Side-chain swaps in an antibody Fv against a bacterial protein

The target was a bacterial dinitrogenase iron-molybdenum cofactor biosynthesis domain-containing protein: MKFAFLILGDFNEKTDRALIHGGSAQIIGVADMEEAVHVAKELCTKGIGCIELCGAFGEKGARRIIEATGNTIPIGYITHLAEQDGVYKAAFSN

The starting Fv was: VH: QVQLVQSGAEVKKPGSSVKVSCKASGYTSPNAVDHWVRQAPGQGLEWMGWIVLVLGLLQYNEKFKGRVTITADKSTSTAYMELSSLRSEDTAVYYCARREFDYVYWGQGTTVTVSS VL: DIQMTQSPSSLSASVGDRVTITCKASQNILAYLAWYQQKPGKAPKSLISSAISLQSGVPSRFSGSGSGTDFTLTISSLQPEDFATYFCQQEHGDSYTFGQGTKVEIK

Structure prediction before any mutation:
């Protein structure tokens, strides 16, 4: 099974990609949800088996990716434990 | 195991159209992608386009701009490629290839001859 | 379009030889490269995906390597059934272009 991990941030999806272990896993940086949807559809054309999303996507972002892939492959997104809320807030504040 | 069976050979006149079918037998994944590839006599392989069967997503090679139409009938597990405004240089063997995850299956090919 | 250039265009080899075929992309395609084998009058057969991933049922004497722009298909000990034409294909650009092919002939 091949996996892709999407990271939402200041990225260029054409160039900000890394494939490891012969393409069994790849990491792709996307700039926004429109780009994420485009990449998810592209990954389906390459036989991707699962897409994992970084925490910035949230539940709403994950639902958009599920719709974009026709609910035909596993779509997950990262969450964190509640006791980590303060640590996350401190790390991601300006 | 998936087997792809294509429609039979065709002889066409310039300016006409051809529609090649590709029927899958056996179990297929709902996220299957069908590619169309052609090979002119004595030449290499040329990618024409793909369709994602479940999603209906399409991509075409710009070389064929407006002349190629790729469609699929999910209920019969059949993909179609139609090439219009045929020219003599469109004489080739036309292949369908289906990707299901890491596996790629090829049809036997369909010879299309375009001559006056 | 991303152009794919194979080297050599043809080669002659004997059973048991190590055969190496190269494929060069006109721009970075990461590892989005596939290798195919085609015998006369037959449909292509997929050998390798993602530059190095061997397809199911393909003998282990076939291997792929490379990333970026330079890629190699190696046959470690050529067998009689390996005399064929080999194609690379990039799957990174908007069009999934093929190399021109490398014909492997018996010496």
């Amino acid at each position: 099974m091949k996996f892709a991990f999407l990271i939402l941030g200041d990225f260029n999806e054409k160039t900000d990609r890394a494939l490891i272990h012969g393409g069994s896993a790849q990491i792709i940086g996307v700039a926004d949800m429109e780009e994420a949807v485009h990449v998810a559809k592209e990954l389906c054309t390459k036989g991707i088996g699962c897409i994992e999303l970084c925490g910035a996507f949230g539940e709403k972002g994950a639902r958009r990716i599920i719709e974009a892939t026709g609910n035909t492959i596993p779509i997950g997104y990262i969450t964190h434990l509640a006791e980590q809320d303060g640590v996350y807030k401190a790390a991601f504040s300006n | 195991q998936v087997q792809l069976v294509q429609s039979g050979a065709e002889v066409k006149k310039p300016g006409s159209s051809v529609k090649v079918s590709c029927k899958a037998s056996g179990y297929t994944s709902p996220n299957a992608v069908d590619h169309w590839v052609r090979q002119a006599p004595g030449q290499g392989l040329e990618w024409m386009g793909w369709i994602v069967l479940v999603l209906g997503l399409l991509q075409y090679n710009e070389k064929f701009k407006g002349r190629v139409t790729i469609t699929a009938d999910k209920s019969t597990s059949t993909a179609y490629m139609e090439l219009s405004s045929l020219r003599s240089e469109d004489t080739a063997v036309y292949y369908c290839a289906r990707r299901e995850f890491d596996y790629v299956y090829w049809g036997q090919g369909t010879t299309v001859t375009v001559s006056s | 379009d991303i152009q794919m250039t194979q080297s050599p265009s043809s080669l002659s080899a004997s059973v048991g030889d190590r055969v190496t075929i190269t494929c060069k992309a006109s721009q970075n395609i990461l590892a989005y490269l596939a290798w195919y084998q085609q015998k006369p009058g037959k449909a292509p057969k997929s050998l390798i995906s993602s530059a190095i991933s061997l397809q199911s049922g393909v003998p282990s004497r076939f291997s792929g390597s490379g990333s970026g722009t330079d890629f190699t298909l190696t046959i470690s000990s050529l067998q009689p059934e390996d005399f064929a034409t080999y194609f690379c294909q990039q799957e990174h650009g908007d069009s999934y272009t093929f190399g021109q092919g490398t014909k492997v002939e018996i010496k």

Numbering runs sequentially along each chain. Antibody residues are marked VH or VL, and all others are the target's. Every structure and outcome here was computed, and none was measured in an assay.

The site spanned helices, strands and loops. VH Val33, VH Trp50 and VH Val52 gathered around helical Thr45, VH Leu55 lay against Thr69, and VH Asp102 formed a salt bridge with Lys2. CDR-L1 covered the strand residues Arg17, Leu19 and Gln26, while both chains met at Lys46.

The first variant, VL Leu30Gln/Glu91Gln, was predicted to bind more weakly than the start. VL Leu30 had rested on Arg17 and Leu19, and the VL Glu91 backbone had hydrogen-bonded to Lys46. The variant could not be placed reliably, but losing nonpolar contact or a negative charge near the lysine may have hurt.

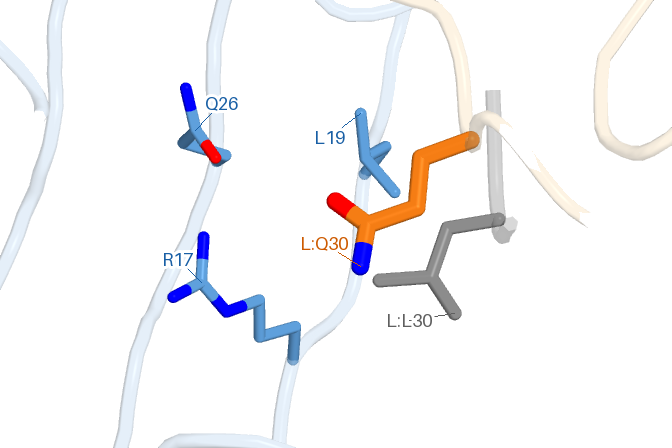
VL Leu30Gln is shown with the old side chain gray, the new one orange, and target Arg17, Leu19 and Gln26 blue. The close-ups each come from a single predicted structure, whose polar contacts are dashed; the discussion ignores those that don't recur across predictions.

VH Asn31Tyr/VL Ser49Ile was also predicted to be harmful. VH Asn31 had only grazed the surface around Thr72 and Ile73, as framework VL Ser49 had Lys2. Larger side chains may not have fitted, though no dependable complex emerged to show it.

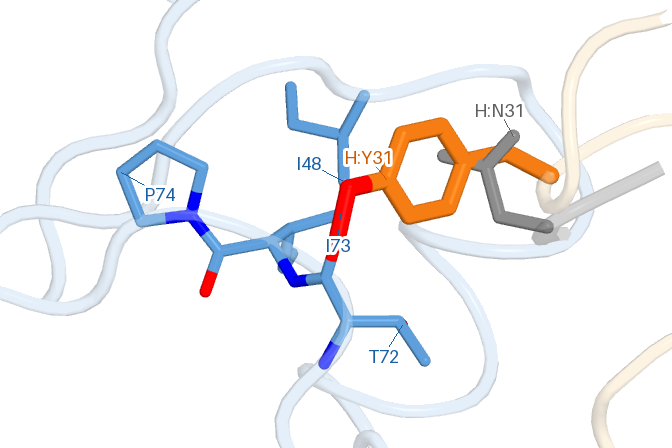
VH Asn31Tyr is shown with Ile48, Thr72 and Ile73.

VH Leu55Arg/VL Leu30Trp was far less likely to bind, by the model. One leucine had touched Thr69, the other Arg17 and Leu19. The variant's placement was uncertain, but added positive charge at a lysine-rich site and a bulky indole were both plausible liabilities.

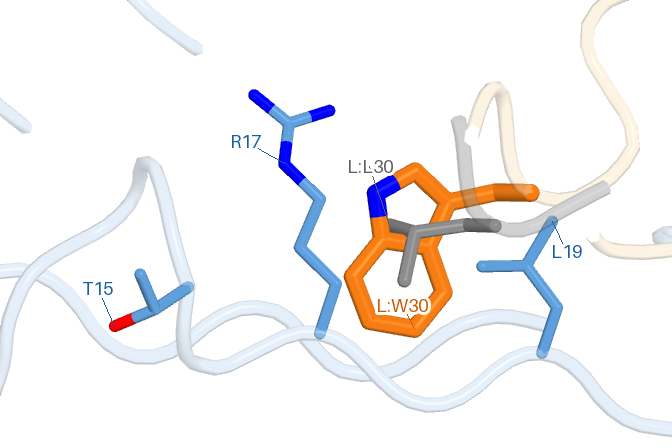
VL Leu30Trp appears beside Thr15, Arg17 and Leu19.

With VL Glu91Arg/Tyr96Phe, predicted binding was much weaker. Both original residues had hydrogen-bonded to Lys46, and the model found no convincing arrangement for their replacements. Phenylalanine lacks tyrosine's hydroxyl, and arginine may have repelled the lysine.

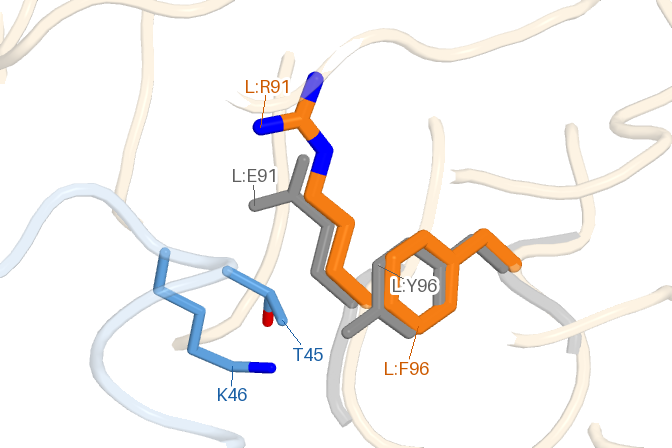
VL Glu91Arg/Tyr96Phe is overlaid on the earlier design's pose near Thr45 and Lys46.

VL Tyr32Ser/Ser53Asp was predicted to be very harmful. VL Tyr32 had hydrogen-bonded to Arg17 and Gln26 while lying against Arg17, Leu19 and Lys46, and VL Ser53 had bonded to the Gly22 backbone. The new contacts were unresolved, but serine probably could not match the ring's reach.

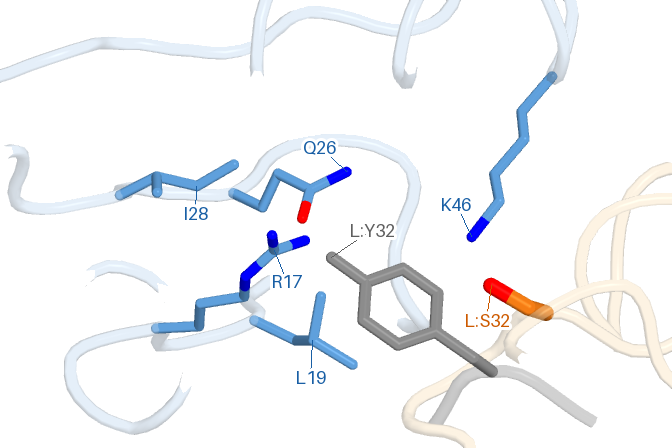
VL Tyr32Ser is drawn among Arg17, Leu19, Gln26 and Lys46.

VH Phe101Tyr/VL Leu30Ile was predicted to bind more tightly and became the best design so far. VH Phe101 had rested on Gly49, whereas tyrosine only skimmed that loop. VL Ile30 kept Arg17, but both it and VL Ala31 lost their packing on Leu19. Meanwhile VL His92 gained contact with Arg17 and a hydrogen bond to the Lys14 backbone, so the benefit may have been indirect.

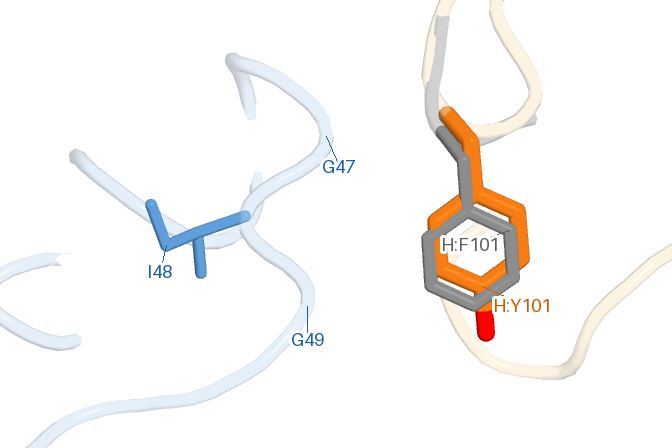
VH Phe101Tyr is shown with Gly47, Ile48 and Gly49.

On that background, VL Ser50Tyr/Ser53Tyr made binding less likely, by the model. Where serine had made little contact, VL Tyr50 met Lys2, Leu19 and Gly23 and bonded to the Lys46 backbone. VL Tyr53 traded the Gly22 hydrogen bond for contact with Lys2. The richer contacts did not explain the decline, and the swaps were dropped.

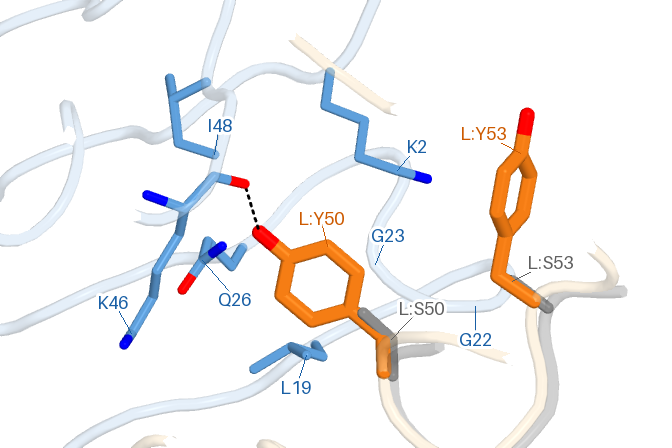
VL Ser50Tyr/Ser53Tyr appears with Lys2, Leu19, Gly22, Gly23 and Lys46.

VH Val52Leu/VL Ser53Gly was predicted to be helpful and was carried forward. By this stage the valine only brushed Thr45, while the longer leucine reached Cys44. Glycine gave up the bond to Gly22, suggesting that it was dispensable. Better packing on the helix may explain the gain, although the swaps were not separated.

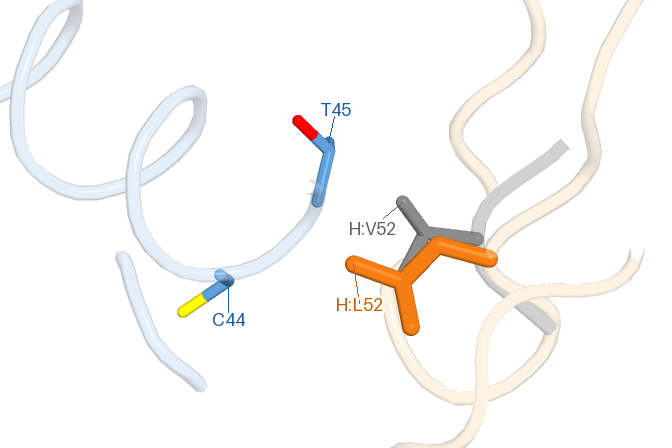
VH Val52Leu is drawn beside Cys44 and Thr45.

Modelled binding weakened with VL Ile30Ser/Ile52Leu. Serine lost the packing on Arg17, leucine failed to keep Gly22, and VL Tyr32 came away from Leu19. The isoleucines' branched shapes may have helped seat the light chain.

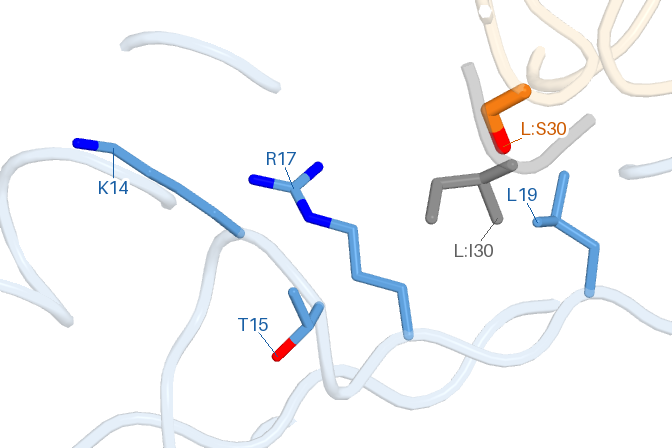
VL Ile30Ser is shown near Arg17 and Leu19.

VL His92Tyr/Ser95Thr was more likely to bind, by the model, and became the best design so far. The histidine had by now only faint contact with Lys14 and Arg17, whereas tyrosine hydrogen-bonded to the Lys14 backbone, perhaps thanks to its longer reach. The VL Gly93 backbone gained a bond to Lys46, although VL Tyr32 lost its packing there. Neither residue at VL position 95 touched the target consistently.

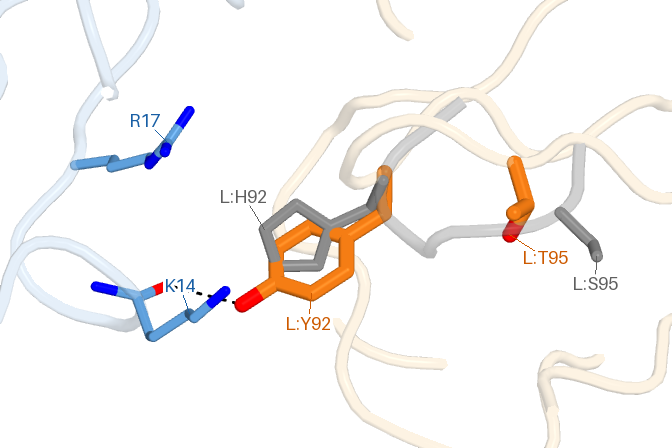
VL His92Tyr/Ser95Thr appears with Lys14 and Arg17.

VH Tyr101Gln/VL Tyr32Glu was predicted to bind far more weakly. Glutamine no longer lay against Gly49, and glutamate merely grazed Arg17 and Gln26, the tyrosine's hydrogen-bond partners. Bonds from VL Ser49 to Lys2 and VL Tyr96 to Lys46 also vanished. A complementary charge was apparently no substitute for the rings.

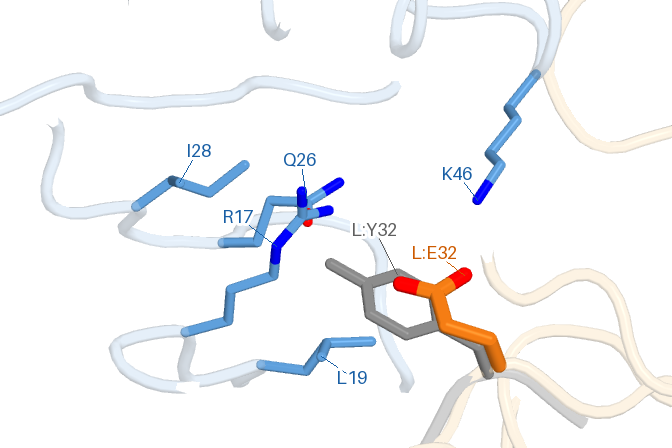
VL Tyr32Glu is drawn with Arg17, Leu19, Gln26 and Lys46.

The model judged VH Val33His/VL Tyr92Ala much less likely to bind. The valine had sat against Thr45 and the tyrosine had bonded to Lys14. Histidine may have crowded the helix, and alanine's side chain cannot hydrogen-bond, but no trustworthy structure was available to check either idea.

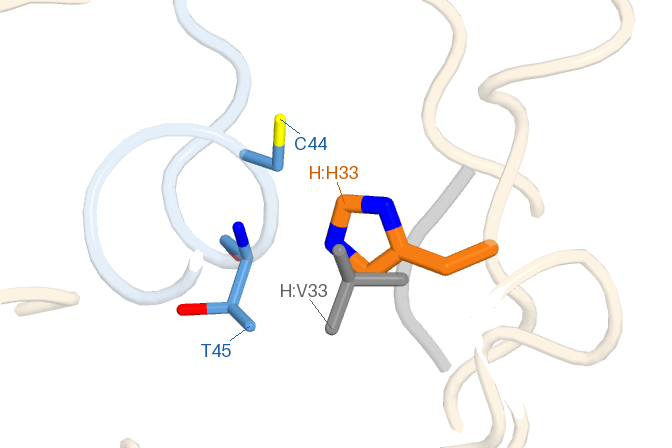
VH Val33His is shown beside Cys44 and Thr45.

VH Leu52Val/Tyr101Phe, restoring two starting residues, was predicted to be harmful. Leucine had covered Cys44 and Thr45, whereas valine scarcely reached Thr45. Either ring at VH position 101 rested on Gly49, so the contacts pointed to the shorter valine, without excluding a role for the hydroxyl.

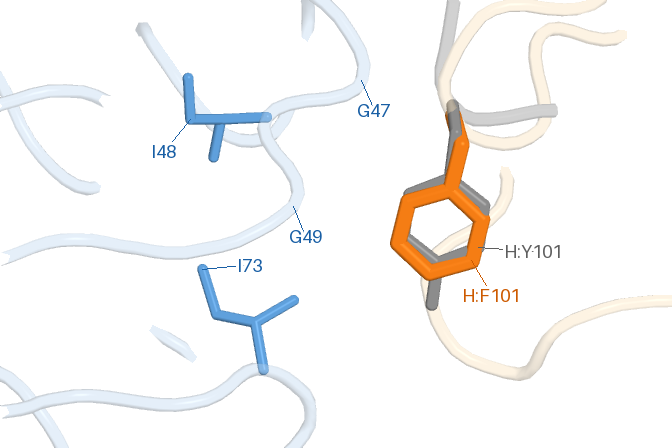
VH Tyr101Phe appears near Gly47, Ile48, Gly49 and Ile73.

For VH Leu55Glu/VL Gly93Tyr, the prediction was much weaker binding. The tyrosine kept the backbone bond to Lys46 and added hydrogen bonds to Glu13 and His38, and further contacts appeared elsewhere. Glutamate, however, lost the leucine's packing on Cys44 and Thr69 and lay near Glu67. That loss, perhaps with charge repulsion, may have outweighed the gains.

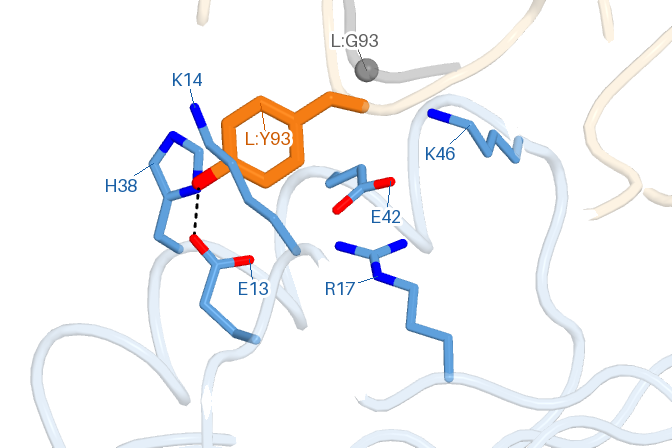
VL Gly93Tyr is drawn with Glu13, Lys14, His38, Glu42 and Lys46.

VL Ile30Met/Ser49Tyr was predicted to be strongly harmful. Methionine still touched Arg17, but tyrosine lost the serine's hydrogen bond to Lys2, and VH Arg99 now lay close to that lysine. The damage plausibly arose around Lys2, with a partner gone and a like charge nearby.

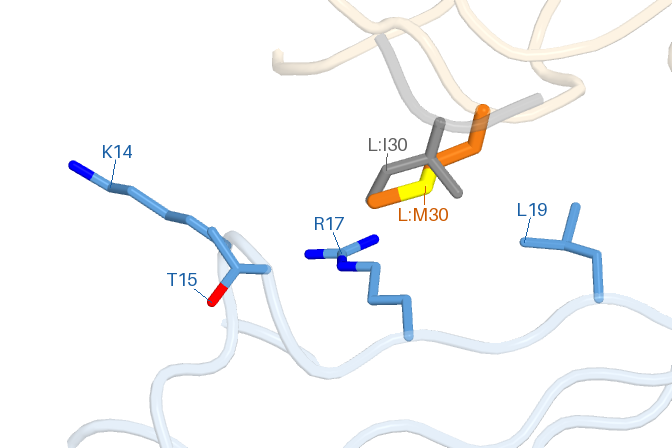
VL Ile30Met is shown with Lys14, Thr15, Arg17 and Leu19.

The best design overall combined VH Val52Leu/Phe101Tyr with VL Leu30Ile/Ser53Gly/His92Tyr/Ser95Thr. It had a confidently modelled interface and was predicted to bind far more tightly than the start.

Its sequence was: VH: QVQLVQSGAEVKKPGSSVKVSCKASGYTSPNAVDHWVRQAPGQGLEWMGWILLVLGLLQYNEKFKGRVTITADKSTSTAYMELSSLRSEDTAVYYCARREYDYVYWGQGTTVTVSS VL: DIQMTQSPSSLSASVGDRVTITCKASQNIIAYLAWYQQKPGKAPKSLISSAIGLQSGVPSRFSGSGSGTDFTLTISSLQPEDFATYFCQQEYGDTYTFGQGTKVEIK

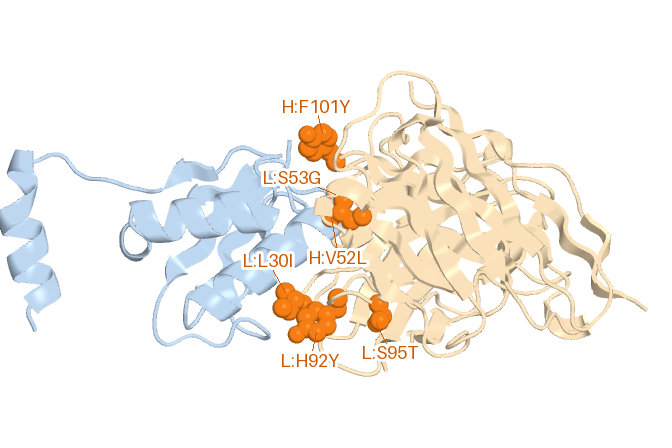
The final complex shows the target in pale blue and the binder in pale orange, with side chains changed from the start as orange spheres.

For this target, the predictions favored nonpolar side chains against the helices: VH Val33 and VH Trp50 on Thr45, and leucines at VH positions 52, 55 and 57 around Cys44, Thr69 and Lys41. They favored an aromatic ring at VH position 101 over Gly49, VL Ile30 on Arg17, and tyrosines at VL positions 32, 92 and 96 to hydrogen-bond with Arg17, Gln26, the Lys14 backbone and Lys46. Small residues suited VL positions 49, 50 and 53, near Lys2 and Gly22.

Because the swaps came in pairs, individual preferences remain inferences. The predictions argued against charge at VH position 55, extra positive charge near Lys46 or Lys2, removing the interface rings, and adding bulk merely to gain contacts.